# Editing a minibinder against a diguanylate cyclase

An exposed strand and a nearby helix pose different chemical problems. The strand offers backbone groups that need precisely aligned hydrogen-bond partners, while the helix at this site mixes nonpolar side chains with charges of both signs. The site belongs to a diguanylate cyclase from Gammaproteobacteria, possibly a single domain of it, and a 94-residue minibinder had to fit both surfaces at once.

Target sequence: MHIDHINISAPKAVLAIEKDFFCKVFQLAIGYRPNFSRNGYWLYATQTDSKDKNALVHLTESDEHSASPVKHYLDHVAFQLTGLARLLAKLDELGISYRTDSLPDIVMTQVFFTSPAGIGLEANFLNEIISP

Starting binder: QLPVKEGTITKPEATLANAVDELEDKVKKGELKLDVIHKFTVIGKDGKVLNVVLVARKRKNPNMLDVSITITRKKGETRTYPVAVRVSESVINQ

All structures and outcomes here are a structural model's predictions, plausible but untested by experiment. At each step, a script edited the current lead, meaning the best design so far, and the edits were carried forward only if the variant improved on it.

## Step 1: V20D+V83T+R86N

The binder's helical Val20 rested against target Ala85, Arg86 and Ala89. On its fifth strand, Val83 touched target Leu84 and Ala85, and its own Arg86 hydrogen-bonded to target Asn127. According to the prediction, these edits made the binder worse at holding the target. No reliable bound arrangement emerged, possibly because polar groups had entered nonpolar contacts, though any of the three edits could be responsible.

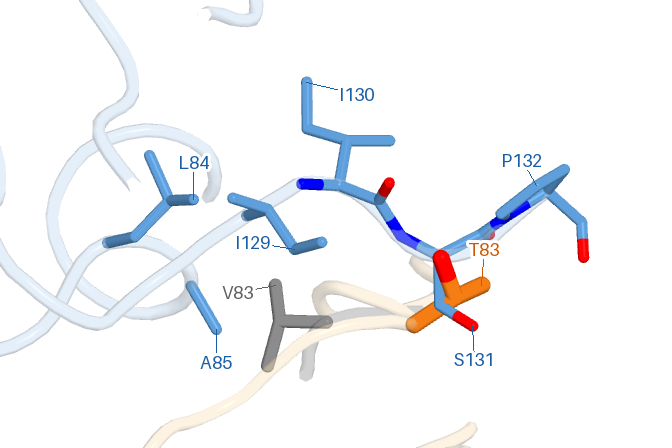
V83T overlaid on the earlier pose, with the old side chain gray, the new one orange, and target residues including Leu84 and Ala85 blue. Dashes in these pictures mark polar contacts in a single prediction; the description keeps to bonds found in a majority of the models.

## Step 2: T15N+D21E+A84M

Binder Thr15, in a loop, touched target Glu93, helical Asp21 touched target Arg86, and Ala84 paired its backbone with target Ile129. These edits left predicted affinity about the same and were not kept. Those contacts survived, while Glu21 added a hydrogen bond to target Gln27 and Met84 reached target Ser131, which lost its bond to binder Arg59. The three positions apparently had some room for variation.

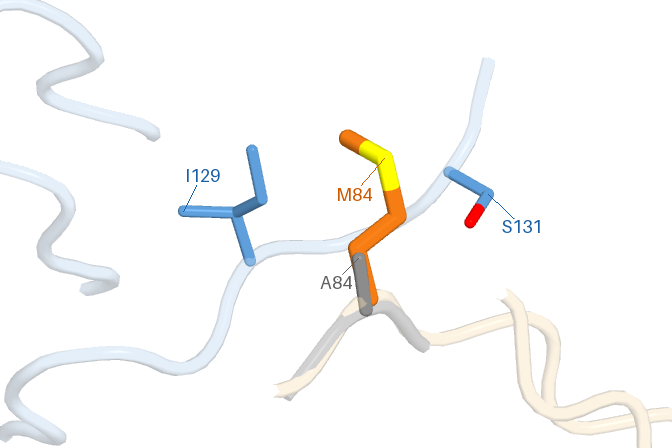
A84M beside target Ile129 and Ser131.

## Step 3: K60E

This edit reversed the charge of Lys60, a binder loop residue with no lasting target contact. The modelled grip tightened greatly, and the variant became the current lead. Glu60 made no lasting contact either, although binder Ala17 gained a backbone hydrogen bond to target Glu93. That hardly explains so large a gain, which may reflect an effect on the binder's fold or overall charge.

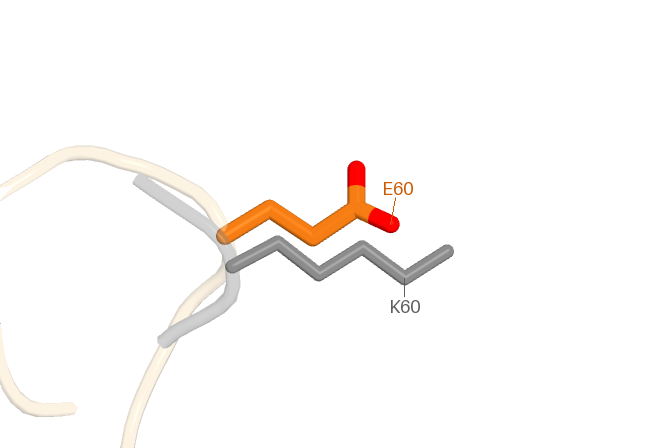
K60E, with no target residue near enough to draw.

## Step 4: L16Y+A17Q+V85R

On the binder's helix, Leu16 touched target Glu93, and Ala17 sat against target Ala89 and Lys90. Val85, on the fifth strand, met target Glu128. With these edits, the binder was predicted to be far worse at holding the target. The model could not place it with confidence. All three side chains had grown, so crowding is a plausible cause.

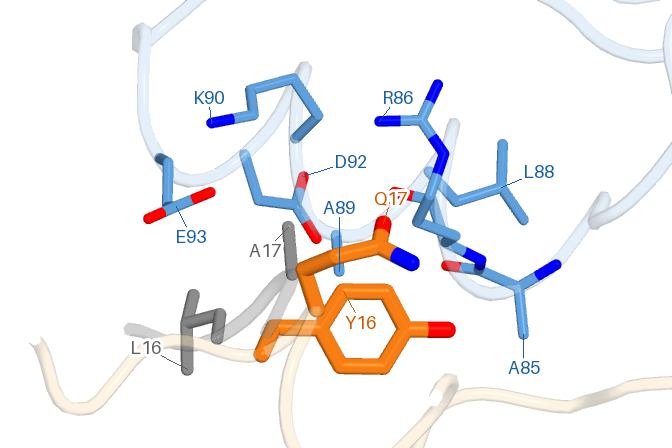
L16Y and A17Q overlaid on the earlier pose, near target Ala89, Lys90 and Glu93.

## Step 5: P82K

Pro82, on the binder's fifth strand, shared a backbone hydrogen bond with target Ser131. Lysine here lowered predicted affinity sharply. The binder settled differently, with Lys82 pairing with the backbone of target Thr100 and touching target Ile130. Proline's ring restricts the backbone and may have favored the original alignment more than a long, flexible lysine did.

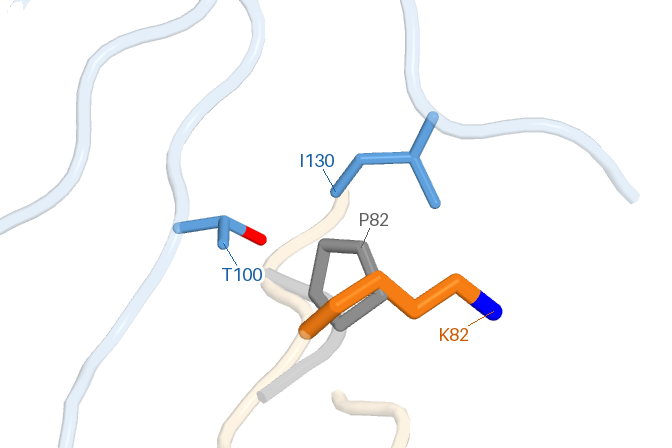
P82K near target Thr100 and Ile130, with the old binder overlaid on the new pose.

## Step 6: M64T+Y81H+A84Y

Met64, on the binder's fourth strand, grazed target Val107 and Asn127. On the fifth, Tyr81 lay across target Leu88, Ala89 and Asp92 and hydrogen-bonded to that aspartate, while Ala84 paired with target Ile129. The edits greatly loosened the computed grip, leaving no dependable pose. Histidine probably lacked tyrosine's reach, although the other two edits may share the blame.

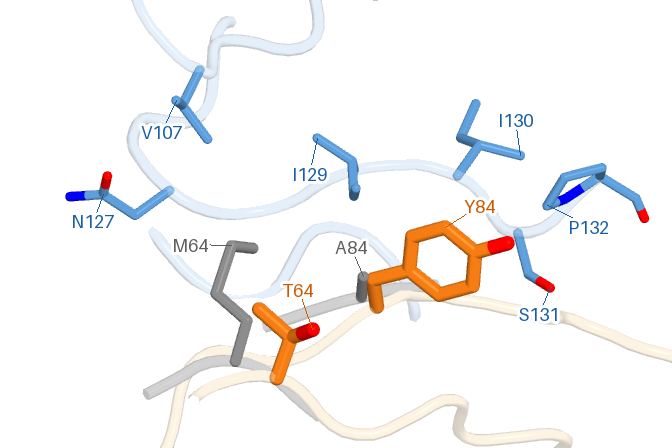
A84Y and M64T with target residues including Val107, Asn127 and Ile129.

## Step 7: A17R+V20F+V83M

Binder Ala17, Val20 and Val83 all faced the target helix, touching residues from Leu84 to Glu93. By the model's estimate, enlarging them made the binder neither better nor worse at holding the target, so the current lead stayed.

The binder had moved, however. Arg17 formed a salt bridge with target Asp75, close to the like charge of target Lys71, while Phe20 and Met83 leaned on target Arg99. The larger side chains may have fitted the original site poorly.

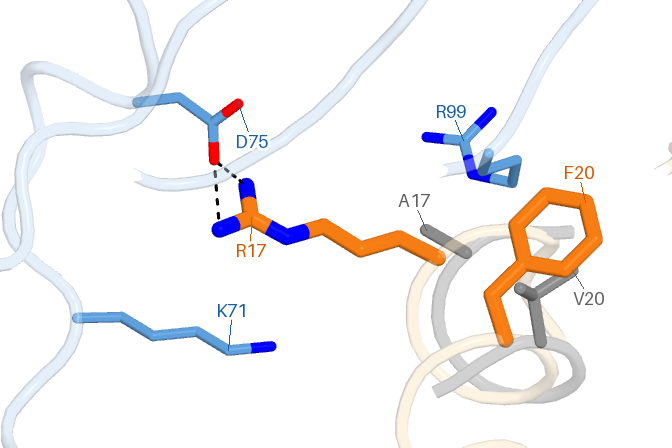
A17R and V20F near target Lys71, Asp75 and Arg99, with the old binder overlaid on the new pose.

## Step 8: E13K+L16P

Binder Glu13 lay in a loop without a regular target partner, and Leu16 touched target Glu93. The pair of edits raised predicted affinity and joined K60E in the current lead. Lys13 found no partner, Pro16 kept the Glu93 contact, and binder Val20 lost touch with target Ala89. Proline often suits the first turn of a helix, which may have mattered here, but neither edit was tested alone.

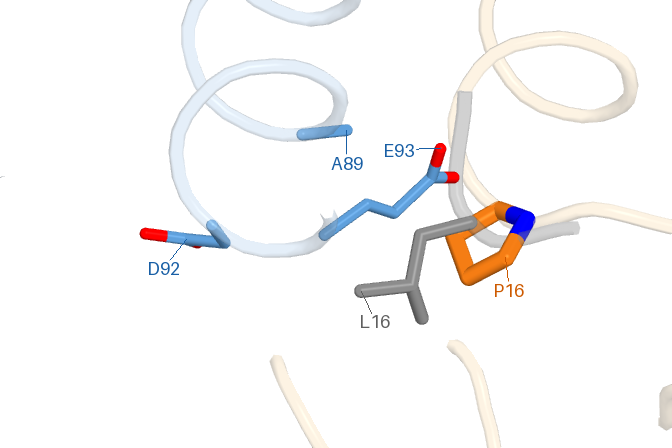
L16P beside target Ala89, Asp92 and Glu93.

## Step 9: P16I+K28R+Y81M

The binder was altered at Pro16, against target Glu93; at helical Lys28, which skimmed target Thr82, Gly83 and Glu128; and at Tyr81, against target Leu88, Ala89 and Asp92. Its expected grip became far weaker, and no convincing complex appeared. Methionine has neither tyrosine's ring nor the hydroxyl for bonding to Asp92, making it a likely but unproven culprit.

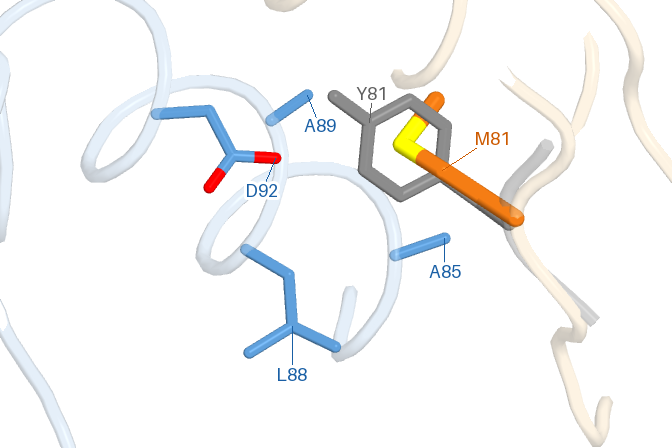
Y81M overlaid on the earlier pose, near target Leu88, Ala89 and Asp92.

## Step 10: D21E+Y81D+A84K

Binder Asp21 touched target Arg86, Tyr81 bonded to target Asp92, and Ala84 paired with target Ile129. In the prediction, these edits made the binder much worse at holding the target, and its position became uncertain. Asp81 would give up the ring and put a negative charge near Asp92. D21E had been tolerated in step 2, which shifts suspicion toward the other two edits.

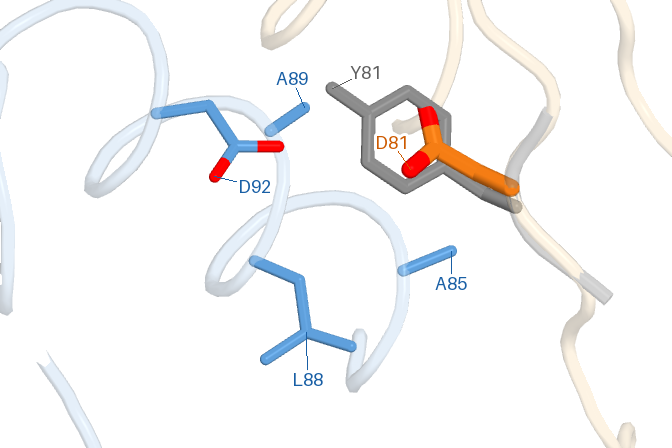
Y81D overlaid on the earlier pose, near target Ala85, Leu88, Ala89 and Asp92.

## Step 11: R59W+P82T+A84E

Arg59, in a binder loop, only brushed target Ile129 and Ser131, the backbone partners of binder Ala84 and Pro82. The edits kept computed affinity roughly unchanged and were set aside. Trp59 had no stable contact, but Thr82 and Glu84 preserved both backbone bonds. Strand pairing uses main-chain atoms, which probably explains how it survived such different side chains.

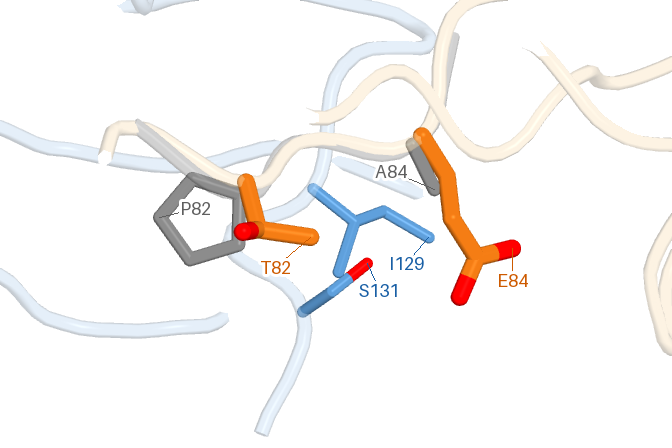
A84E and P82T beside target Ile129 and Ser131.

## Step 12: P82D

Aspartate replaced binder Pro82, the backbone partner of target Ser131. The modelled grip loosened. Asp82 kept that bond, and binder Val83 even gained one to Ser131, so the contacts do not explain the loss. Aspartate's generally poor fit in strands could have contributed.

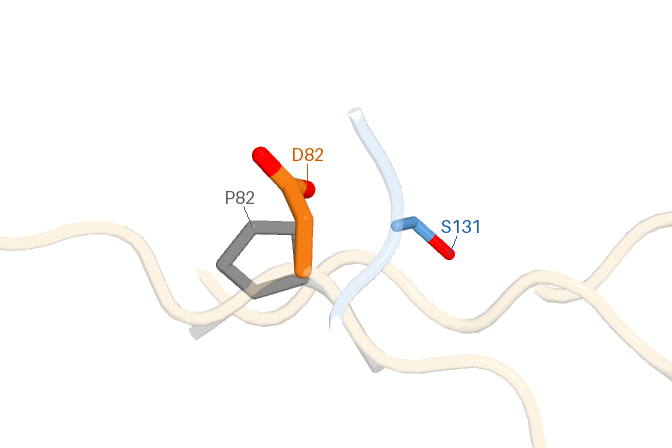
P82D beside target Ser131.

## Step 13: K11L

Lys11, on the binder's first strand, had no persistent contact with the target. According to the prediction, leucine here made the binder far worse at holding on. No trustworthy pose was found. With no direct contact to lose, the cause is unclear, although exchanging a charge for a greasy side chain might have disturbed the fold.

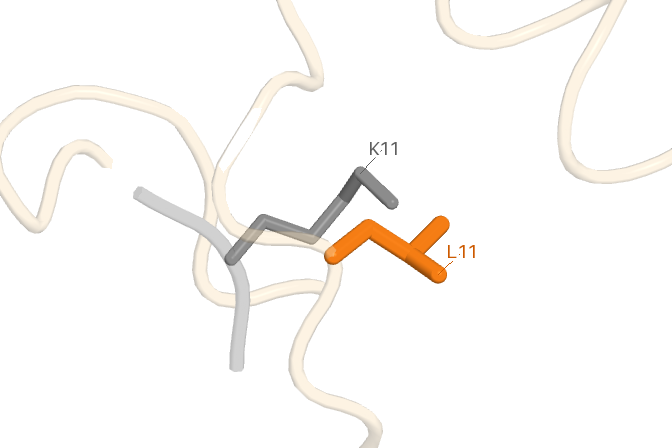
K11L overlaid on the earlier pose, with no target residue close enough to show.

## Step 14: E6T+P82D

Binder Glu6, also on the first strand, lacked a steady target partner, while Pro82 paired with target Ser131. Together the edits lowered predicted affinity steeply. Thr6 stayed off the interface, and Asp82 retained the backbone bond. The loss exceeded that from P82D alone, suggesting that E6T carried an indirect cost.

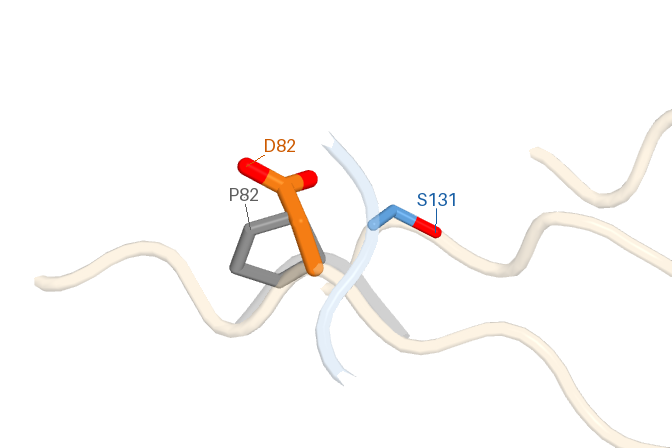
P82D in this variant, with target Ser131.

## Step 15: P16H+V20Y+D21Q

The binder's helix was edited where Pro16 met target Glu93, Val20 met target Ala85 and Arg86, and Asp21 met that same arginine. The predicted grip slackened greatly, and the model offered no clear placement. Tyrosine may have been too bulky between the helices, consistent with the move seen in the Phe20 variant, though neither edit was isolated.

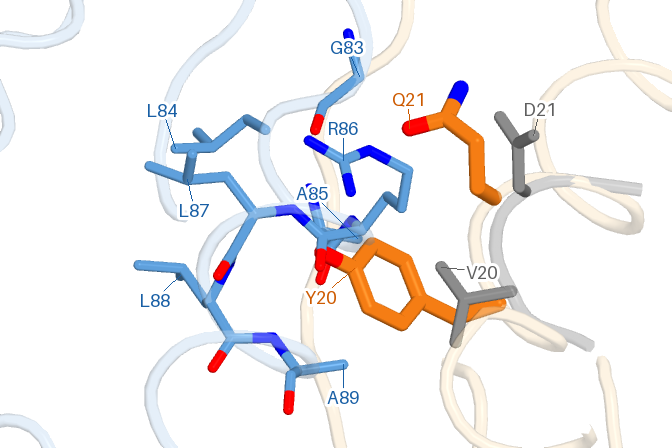
V20Y and D21Q overlaid on the earlier pose, near target Ala85, Arg86 and Ala89.

## Step 16: M64R

Binder Met64 lay in light contact with target Val107, Asn127 and Ile129. Arginine here was predicted to make the binder far worse at holding the target. Arg64 hydrogen-bonded to Asn127, but despite some gains elsewhere, binder Pro16 and Ala17 lost target Glu93, and binder Val85 lost target Glu128. A charge beside the nonpolar Val107 and Ile129 may have unsettled the fit.

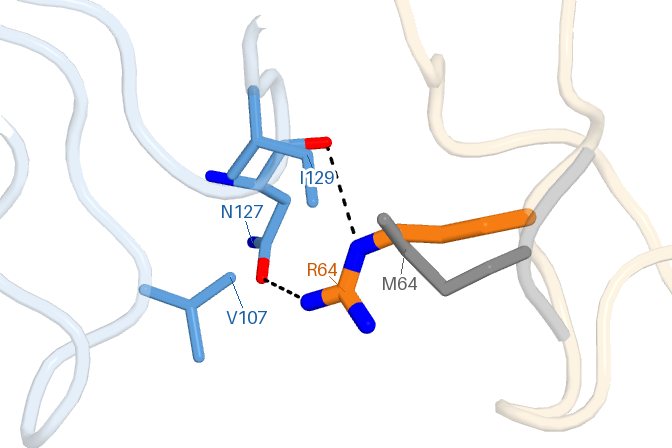
M64R among target Val107, Asn127 and Ile129.

## Step 17: E22K+E24M+P82D

On the binder's helix, Glu22 had no consistent target contact, and Glu24 sat near another negative charge, target Glu128. Binder Pro82 paired with target Ser131. The combination raised predicted affinity, and all three edits entered the current lead.

Lys22 had no partner, Met24 grazed target Ala85, and Asp82 kept the backbone bond. Binder Arg79 gained a hydrogen bond to target Tyr98, while Pro16 and Ala17 let go of target Glu93. Since P82D alone had hurt, the benefit presumably came from one or both helix edits, perhaps through removing the repulsion with Glu128.

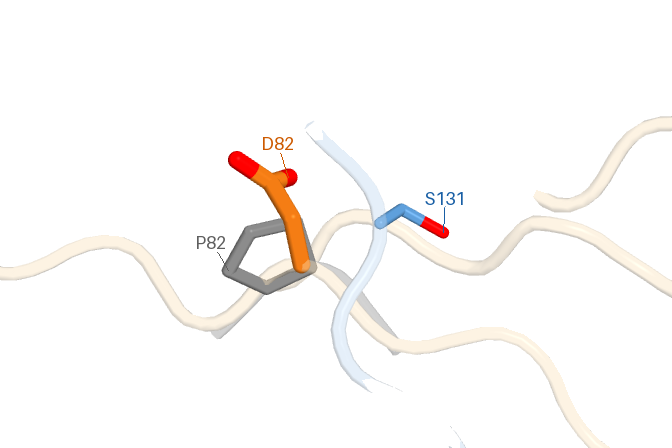
P82D shown against target Ser131.

## Step 18: K5E+K28L

Two binder lysines were replaced: Lys5, on the first strand and off the interface, and Lys28, at the fringe of target Glu128. The computed grip loosened, and the edits were dropped. Neither new residue held a target contact. Losing a weak attraction to Glu128 is one possible reason, but an effect of K5E cannot be excluded.

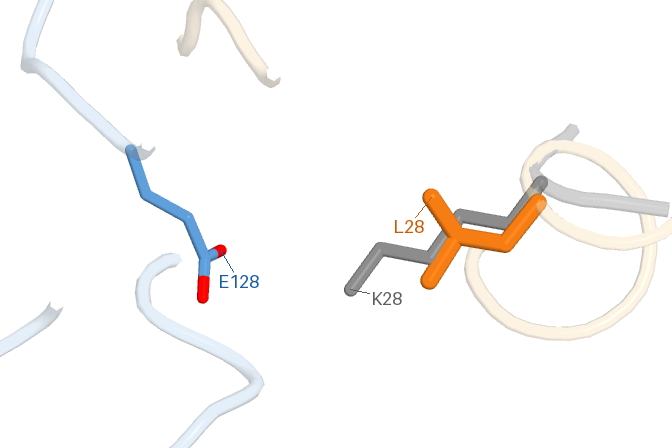
K28L near target Glu128.

## The resulting design

The best design came from step 17 and carried E13K+L16P+E22K+E24M+K60E+P82D. It was predicted to bind far better than the starting binder, with a confidently modelled interface.

Final binder: QLPVKEGTITKPKATPANAVDKLMDKVKKGELKLDVIHKFTVIGKDGKVLNVVLVARKRENPNMLDVSITITRKKGETRTYDVAVRVSESVINQ

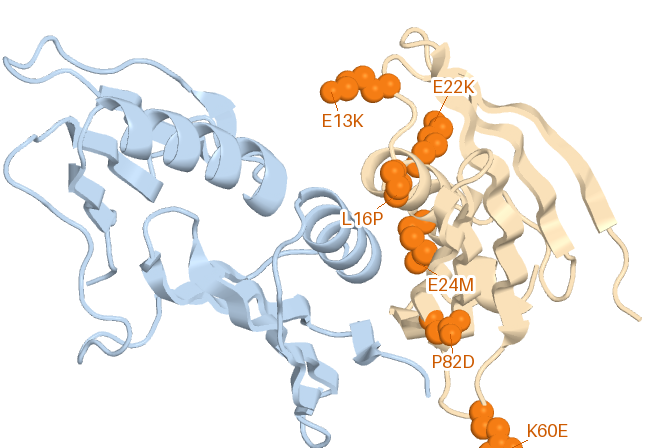
The whole final complex, with the target pale blue, the binder pale orange, and side chains that differ from the start as orange spheres.

## What this target wants from a binder

The predictions favor a strand whose positions 82, 84 and 86 pair with the backbone of target Ser131, Ile129 and Asn127. Side chains had some latitude here: methionine or glutamate at 84 and threonine at 82 were tolerated in combinations. As single edits, however, lysine and aspartate at 82 both fared worse than proline, even though aspartate ended up in the final design. Beside target Ile129, binder position 64 favored nonpolar methionine over arginine.

Against the target helix, the predictions favor small nonpolar residues, namely binder Ala17, Val20 and Val83, with an acidic residue at 21 beside target Arg86. They also favor keeping binder Tyr81, whose ring covered target Leu88 and Ala89, and which joined binder Arg79 in engaging target Asp92. Every variant lacking that tyrosine fared far worse, though each carried other edits too.

Extra bulk between the helices looks best avoided, as does, more tentatively, a negative charge facing target Glu128. Positions outside the interface also deserve care: the predictions strongly favored glutamate over lysine at binder position 60 and lysine over leucine at 11, although neither position held a steady contact with the target.